A glutamate on one helix of Prp, the ribosomal processing cysteine protease of Spirochaeta thermophila, sat amid the largely acidic patch of helix, loop and strand that this nanobody faced. All structures and binding outcomes here were computed, and none was measured.

Target sequence: MIRVLLEVQEGVLRTLEVEGHATRRGSLSIPCAGVSILARTAARLLEERLGGLLEGEASEEGSLWIRIPFVATDREWLEGVTAFLKKGFEDLAREYPEDIDYREE

Starting nanobody, numbered sequentially along the chain: DVQLQASGGGSVQAGGSLRLSCVASQNISYARRLGWYRQVPGSQRERVALIWYGRITYAGSVEGRFTISRDNAKNSIYLQMNNLKPEDSAVYYCRAARLNDYWGQGTQVTVSS

A model of the two together, with the target as the first chain:
Amino acid sequence: MIRVLLEVQEGVLRTLEVEGHATRRGSLSIPCAGVSILARTAARLLEERLGGLLEGEASEEGSLWIRIPFVATDREWLEGVTAFLKKGFEDLAREYPEDIDYREE
Amino acid sequence: DVQLQASGGGSVQAGGSLRLSCVASQNISYARRLGWYRQVPGSQRERVALIWYGRITYAGSVEGRFTISRDNAKNSIYLQMNNLKPEDSAVYYCRAARLNDYWGQGTQVTVSS
């Protein structure tokens, strides 16, 4: 079970957390790959835009967390990224309901 | 976006020293991995020195001779290379990473016997 938590305030993501276990055989499954590319691309894009204003870490085991502690600039852009991520994770969780536990708070 | 510019390479005689510099176009103080790697033609790129969350490690072949350091105020990473040997000849690449993985363009080091 891959766990995806997206915390959103006023239309902007404030936290994204992805936690999961290795596949039963230790290889990347289709649901894992979908979550990974969506989450990692968002994290890298946010880092390019926000730099040190973005908090976050990625582990070698594939877990990821990022946090935007306050919105200083780029609100409209961040709202767009947020909407994209919500749609993407919702679609993945609908397609793979036994593999992905998506929660928005 | 962040660009890394590597410099300081050149030709030296065995036993000599060089200091490599890597300057980032923006603040990189948030980076968790800072390193120097090297590559000779036909081989895979190998890690030479790494700062990981403040801890420093070196490849065994360079330990005691090379020193990695950082200067956050100058957005820079350095590699001091002492007692150089011909087998240290390579293109040296700097790296800075947290979520993105930024690489310098490389700087050639050539050590003559």

That glutamate, the target's Glu47, met the nanobody's Tyr30 from CDR1 and Arg98, Leu99 and Asn100 from CDR3.

The first trial gave the nanobody histidine in place of Tyr30, which lay against the target's Glu47, Gly51 and Gly52, and leucine in place of CDR3's Tyr102, which grazed Glu47 and Glu48. Carrying both, it was predicted to bind far worse than the starting design. No reliable pose emerged, perhaps because histidine covered the glycine loop less well.

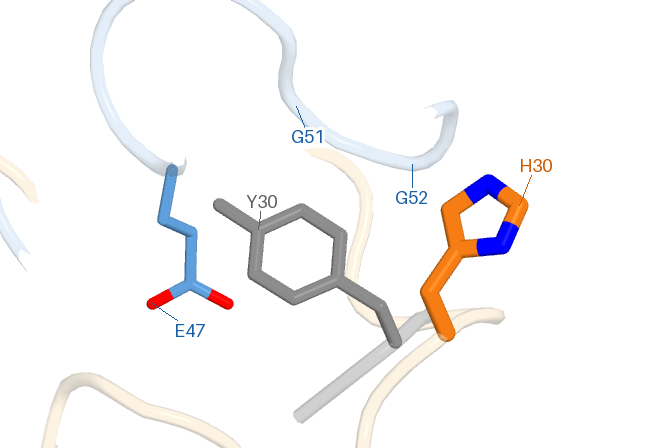
Histidine in place of Tyr30, old side chain gray and new orange, with target Glu47, Gly51 and Gly52 in blue. Throughout, dashed lines are the polar contacts of just the one model drawn; only those that persist from model to model count as bonds in the text.

Next came phenylalanine in place of CDR1's Arg32, salt-bridged to the target's Glu57, and lysine in place of Arg98, which paired with target Glu47 and hydrogen-bonded to the Gly51 and Leu54 backbone. In the model, these mutations seemed to hurt binding badly. Placement became uncertain. Phenylalanine cannot form a salt bridge, and lysine lacks arginine's spread of hydrogen-bond donors, so either could have contributed.

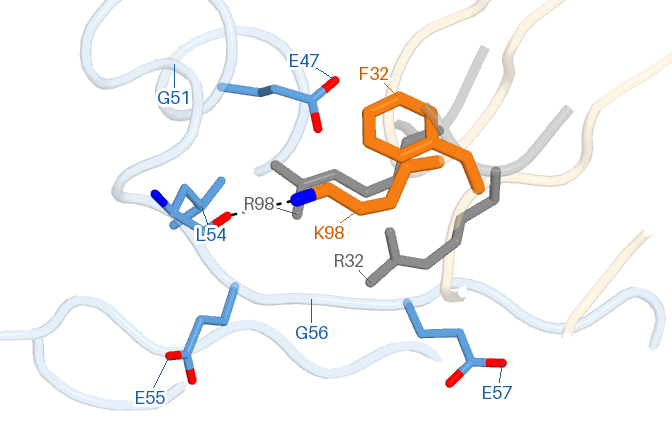
Lysine in place of Arg98 and phenylalanine in place of Arg32, near target Glu47 and Glu57.

Tyrosine in place of Arg98 removed the charge facing the target's Glu47, alongside phenylalanine in place of the peripheral Tyr102. The computed change in binding was a large decrease. No dependable pose remained, and the lost arginine seemed a likelier cause than the missing hydroxyl.

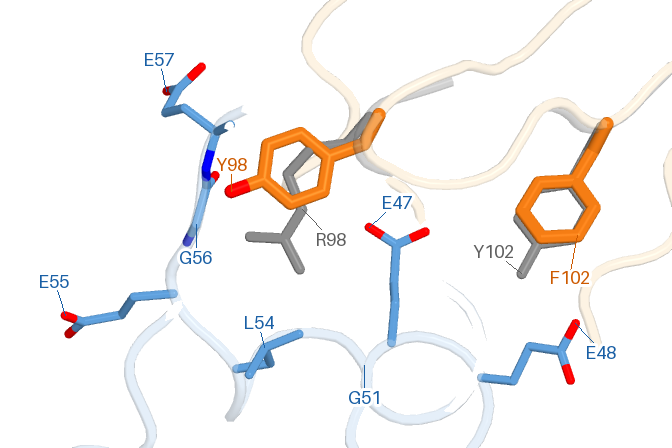
Tyrosine in place of Arg98 and phenylalanine in place of Tyr102, overlaid on the earlier pose near target Glu47 and Glu48.

The following trial put methionine in place of CDR1's Ala31, which had no steady contact, and glycine in place of CDR2's Tyr53, which leaned on and hydrogen-bonded to the target's Glu57. With these, the nanobody was predicted to bind better, and it became the current lead. Met31 only brushed target Glu47 and Gly53 made no lasting contact, so the contacts did not explain the gain.

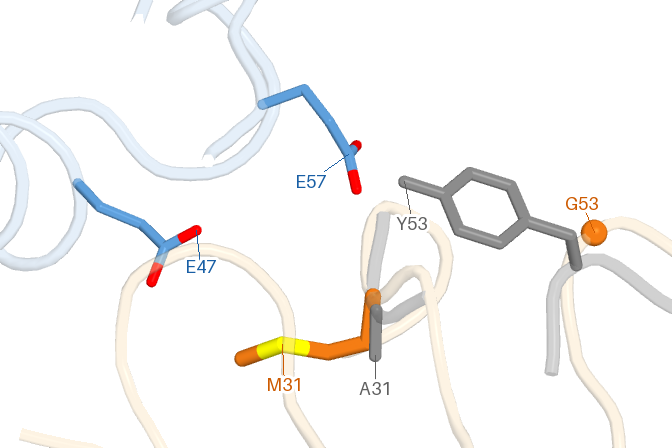
Glycine in place of Tyr53 and methionine in place of Ala31, with target Glu47 and Glu57.

Onto that went serine in place of CDR2's Arg55, which had no steady partner, and phenylalanine in place of Leu99, which touched the target's Ala43, Glu47 and Glu57. The pair appeared to help modelled binding and was kept. Phe99 retained those contacts and added target Arg44, Leu54, Gly56, Ala58, Leu64 and Ile66, while the nanobody's Arg98 gained a hydrogen bond to the Gly56 backbone. The ring probably filled a hydrophobic pocket between helix and strands, though its effect was not isolated.

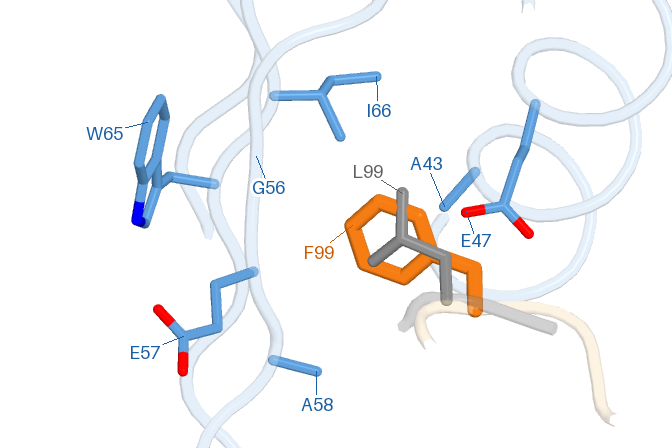
Phenylalanine in place of Leu99, among target Ala43, Glu47, Ala58 and Ile66.

Aspartate in place of Gly54 in CDR2 and threonine in place of Asp101 in CDR3 altered residues without stable target contacts. Predicted binding was essentially unchanged, and the current lead stayed. Neither replacement engaged the target, which probably explained the indifference.

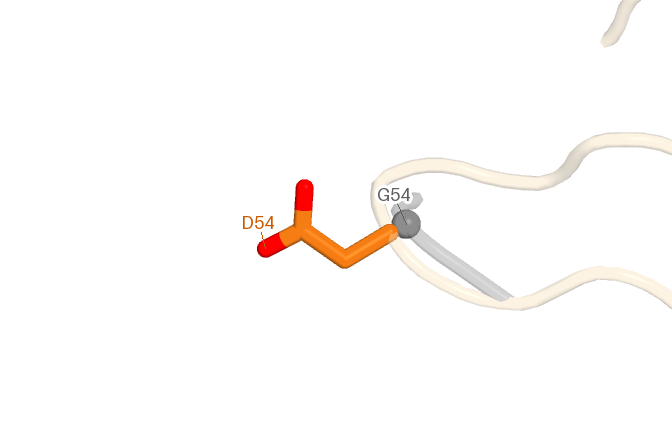
Aspartate in place of Gly54, with no target residue near enough to draw.

Leucine in place of Tyr30, against the target's glycine loop, came with tyrosine in place of Phe99, in the pocket. Carrying these, the nanobody was expected to bind far worse than the current lead. It could not be placed reliably. Burying a hydroxyl may have been costly, as may losing the ring at position 30.

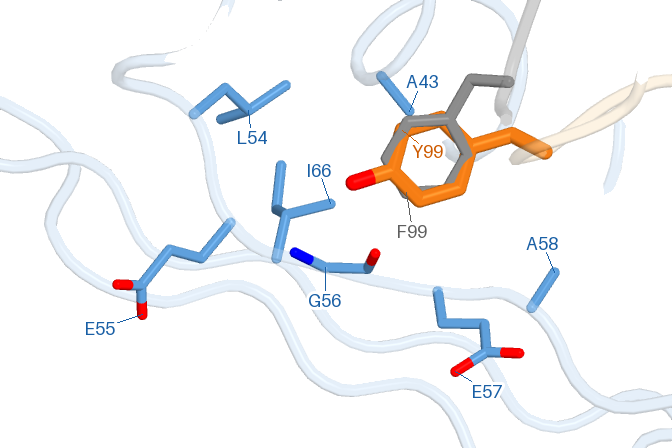
Tyrosine in place of Phe99, near target Ala43, Leu54 and Ile66.

Tyrosine in place of both Arg98 and Phe99 changed the salt-bridging residue and the pocket residue together. In the prediction, this seemed to damage binding severely. No convincing pose formed, plausibly because the target's Glu47 lost its counter-charge while the pocket received a polar group.

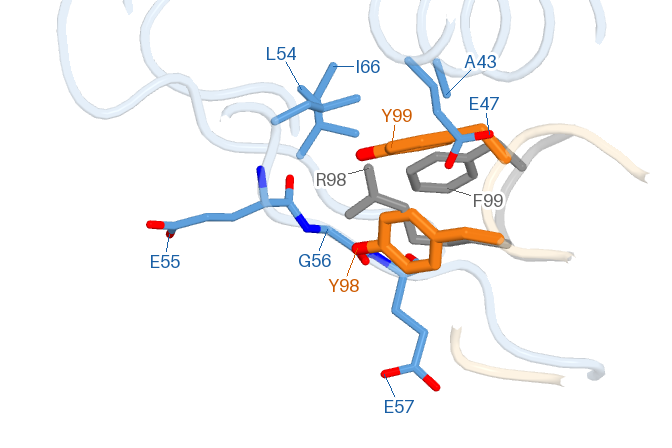
Tyrosines in place of Arg98 and Phe99, overlaid on the earlier pose near target Glu47 and Ile66.

Leucine in place of Arg98, Glu47's partner, was then paired with arginine in place of Asn100, which hydrogen-bonded to the target's Glu47 and Arg44 backbone. Computed binding fell steeply. The pose was unresolved. Leucine's side chain offers no hydrogen bonds, and the new arginine may have been repelled by Arg44.

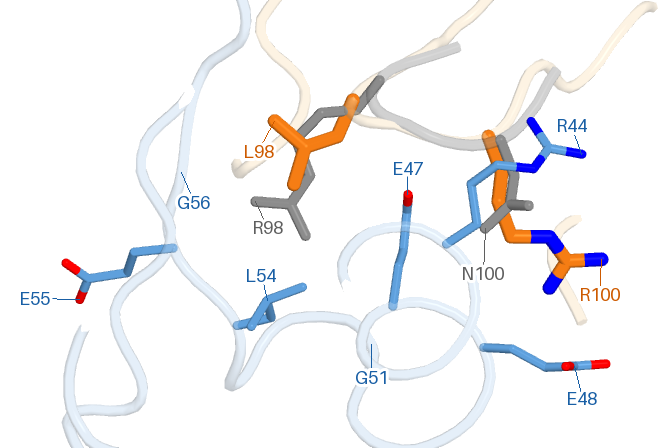
Arginine in place of Asn100 and leucine in place of Arg98, near target Arg44, Glu47 and Glu48.

Tyrosine in place of the pocket's Phe99 returned with phenylalanine in place of Asn100, against the target helix. So altered, the nanobody was predicted to bind far worse than the current lead. It found no settled position, which could reflect the buried hydroxyl, a bulky ring crowding the helix, or both.

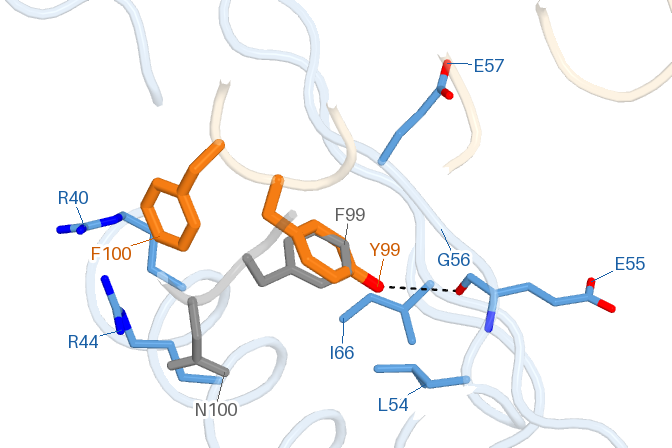
Tyrosine in place of Phe99 and phenylalanine in place of Asn100, near target Arg40, Arg44 and Ile66.

Another trial combined glycine in place of CDR1's Arg33, by then only skimming the target's Glu60, with proline in place of the pocket's Phe99. These looked very harmful to modelled binding. No trustworthy pose resulted. Proline lacks both an aromatic ring and a backbone NH, so it probably disrupted packing and hydrogen bonding alike.

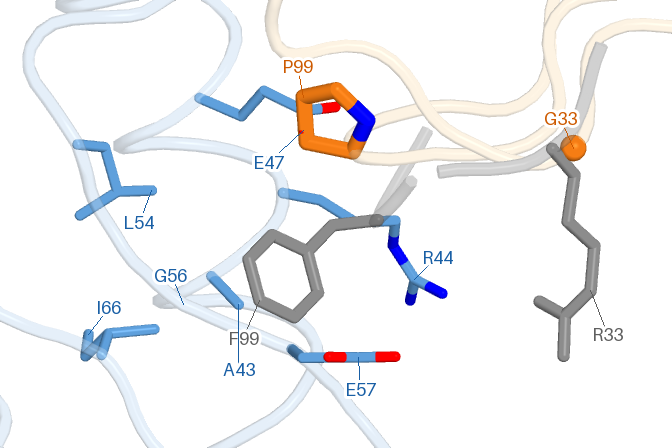
Proline in place of Phe99 and glycine in place of Arg33, overlaid on the earlier pose near target Ala43 and Glu47.

Glutamine in place of Arg32 gave up the salt bridge to the target's Glu57, and leucine in place of Asn100 gave up side-chain hydrogen bonds to its helix. Predicted binding increased, making this the current lead. Gln32 rested on target Glu57 and hydrogen-bonded to the Ala58 backbone. Leu100 lay across target Arg44, Glu47 and Glu48, keeping its backbone bond to Glu47. The nanobody's Trp52 now reached target Glu60, Phe99 added a backbone bond to Arg44, and Asp1 no longer sat near the like-charged Glu48. Leucine probably suited the aliphatic stems of the charged helix residues, though either mutation could have driven the gain.

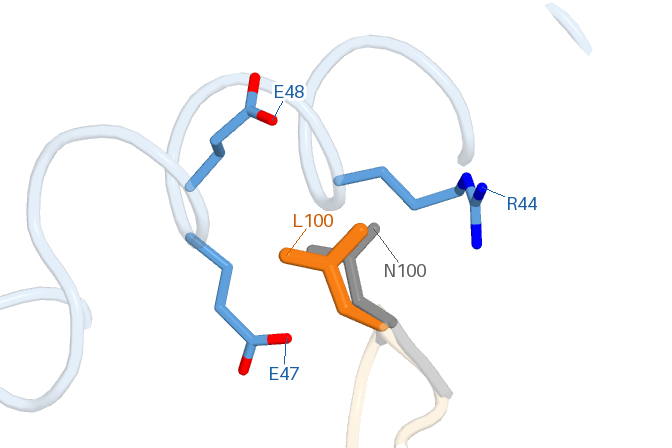
Leucine in place of Asn100, beside target Arg44, Glu47 and Glu48.

Next were glutamate in place of Gln32, beside the target's Glu57, and lysine in place of the pocket's Phe99. Carrying both charges, the nanobody was expected to bind far worse than the current lead. Its position was undetermined, consistent with acid facing acid and a charge entering a hydrophobic pocket.

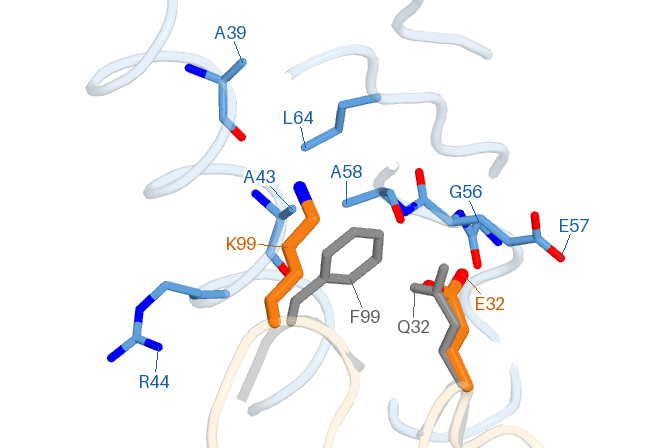
Lysine in place of Phe99 and glutamate in place of Gln32, overlaid on the earlier pose near target Ala43, Glu57 and Leu64.

Histidine in place of both Arg33 and CDR2's Trp52 altered the residues that salt-bridged to and rested against the target's Glu60. This seemed neutral for predicted binding and was not kept. Neither histidine held a contact, suggesting that the Glu60 interactions were dispensable.

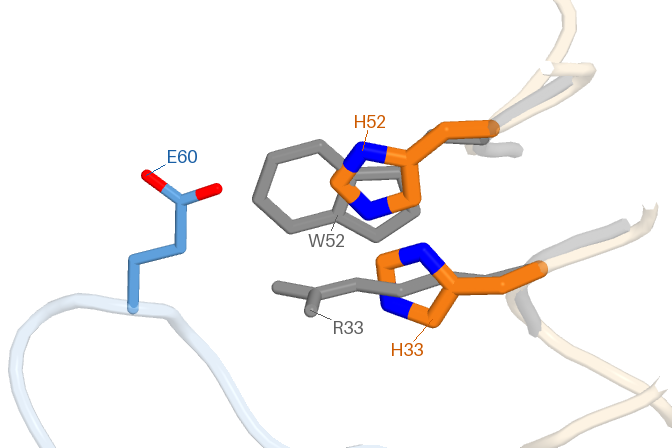
Histidines in place of Trp52 and Arg33, with target Glu60.

Tryptophan in place of Tyr30, on the glycine loop, accompanied lysine in place of Arg98, which held the target's Glu47 and the backbone of Gly51, Leu54 and Gly56. The computed result was a large loss of binding. Trp30 kept tyrosine's contacts and the nanobody's Tyr102 gained a hydrogen bond to Glu47, but Phe99 stopped packing against that glutamate. Lys98 lost the salt bridge, bonding only to Leu54's backbone and touching Gly56. Positive charge alone apparently could not replace arginine's branched head, though tryptophan may have shared the blame.

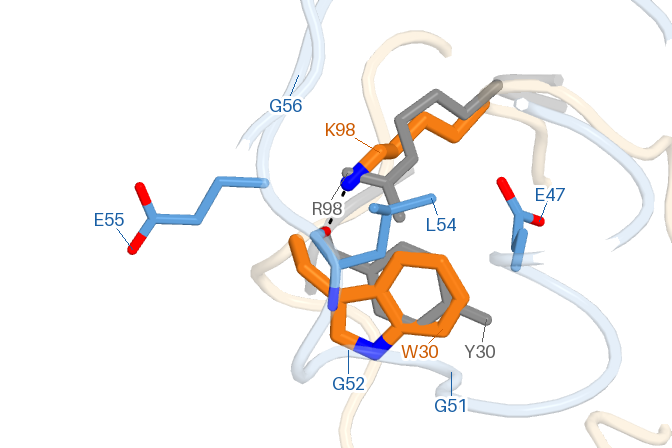
Lysine in place of Arg98 and tryptophan in place of Tyr30, near target Glu47, Gly51 and Leu54.

Aspartate in place of Phe99 and arginine in place of Leu100 put charges where nonpolar side chains had met the pocket and helix. In the model, they appeared to hurt binding greatly. No credible pose survived, probably in part because burying a carboxylate near the target's Glu47 was costly.

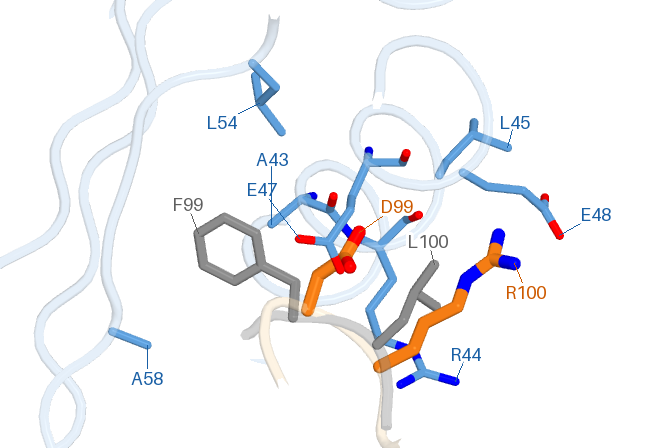
Aspartate in place of Phe99 and arginine in place of Leu100, overlaid on the earlier pose near target Arg44 and Glu47.

Asparagine in place of Trp52, which touched the target's Glu60, came with leucine in place of the pocket's Phe99. With these, the nanobody was predicted to bind far worse than the current lead. The pose was uncertain. Since Trp52 had seemed replaceable, an underfilled pocket was the likelier cause, although leucine had supported a pose in earlier designs.

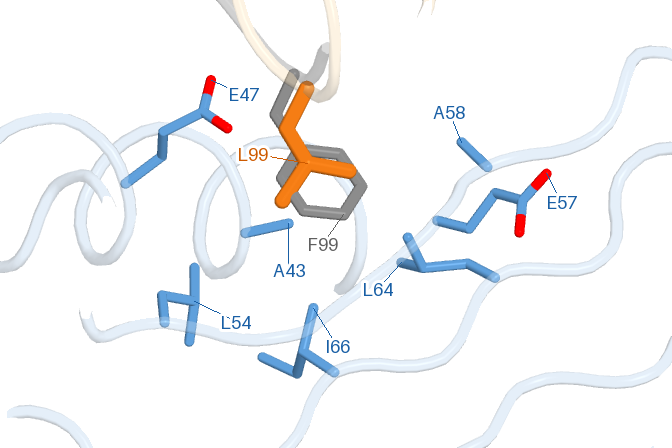
Leucine in place of Phe99, among target Ala43, Leu54, Leu64 and Ile66.

Valine in place of Gln32, which bonded to the target's Ala58 backbone, was tried with tyrosine in place of Leu100, on the helix. These seemed to weaken modelled binding sharply. Val32 touched only target Glu57, and Tyr100 shifted to target Arg40 and Arg44, losing its backbone bond to Glu47. The nanobody's Arg98 and Phe99 lost their bonds to Gly51 and Arg44, respectively. The larger ring may have displaced CDR3, and new salt bridges from Asp1 to target Arg44 and Arg95 to target Glu60 evidently did not compensate.

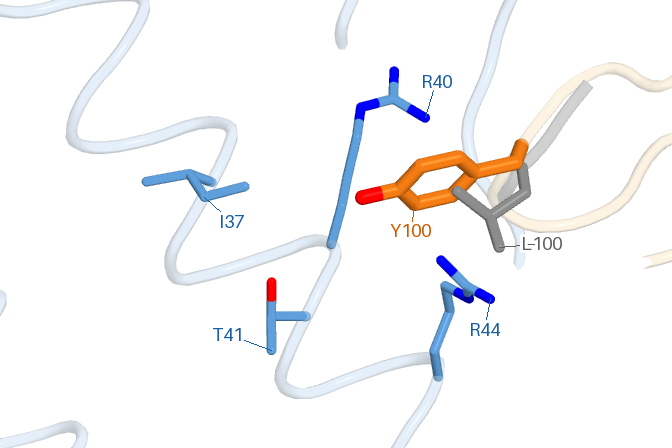
Tyrosine in place of Leu100, with the old binder overlaid on the new pose, near target Arg40 and Arg44.

The best design overall therefore carried Met31, Gln32, Gly53, Ser55, Phe99 and Leu100. It was predicted to bind far better than the start, with moderate confidence in its interface.

Final sequence: DVQLQASGGGSVQAGGSLRLSCVASQNISYMQRLGWYRQVPGSQRERVALIWGGSITYAGSVEGRFTISRDNAKNSIYLQMNNLKPEDSAVYYCRAARFLDYWGQGTQVTVSS

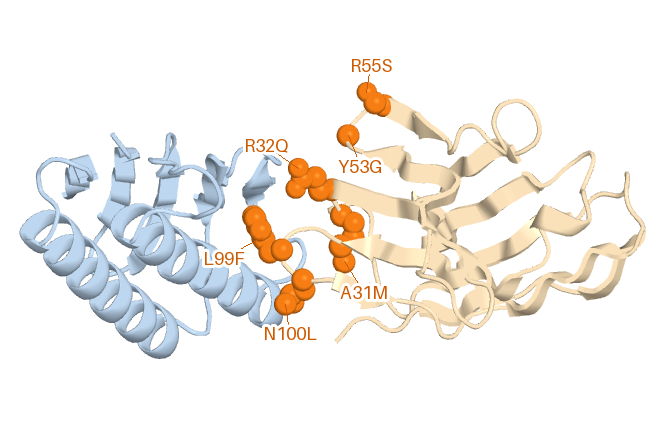
The final complex, target pale blue and nanobody pale orange, with side chains that differ from the start as orange spheres.

The predictions favored a binder whose CDR3 gripped the target's Glu47 and its surroundings: arginine at 98 to join that glutamate to the nearby target backbone, phenylalanine at 99 to fill the pocket, and leucine at 100 to lie along the helix. In CDR1, they favored tyrosine at 30 over the glycine loop and glutamine at 32 bonding to the strand, while contacts with the target's Glu60 seemed optional. They disfavored variants with any tested replacement of Arg98, even lysine, with polar, charged or smaller residues at 99, or with an aromatic ring or arginine at 100. Because the mutations came in pairs, each of these preferences remained an inference.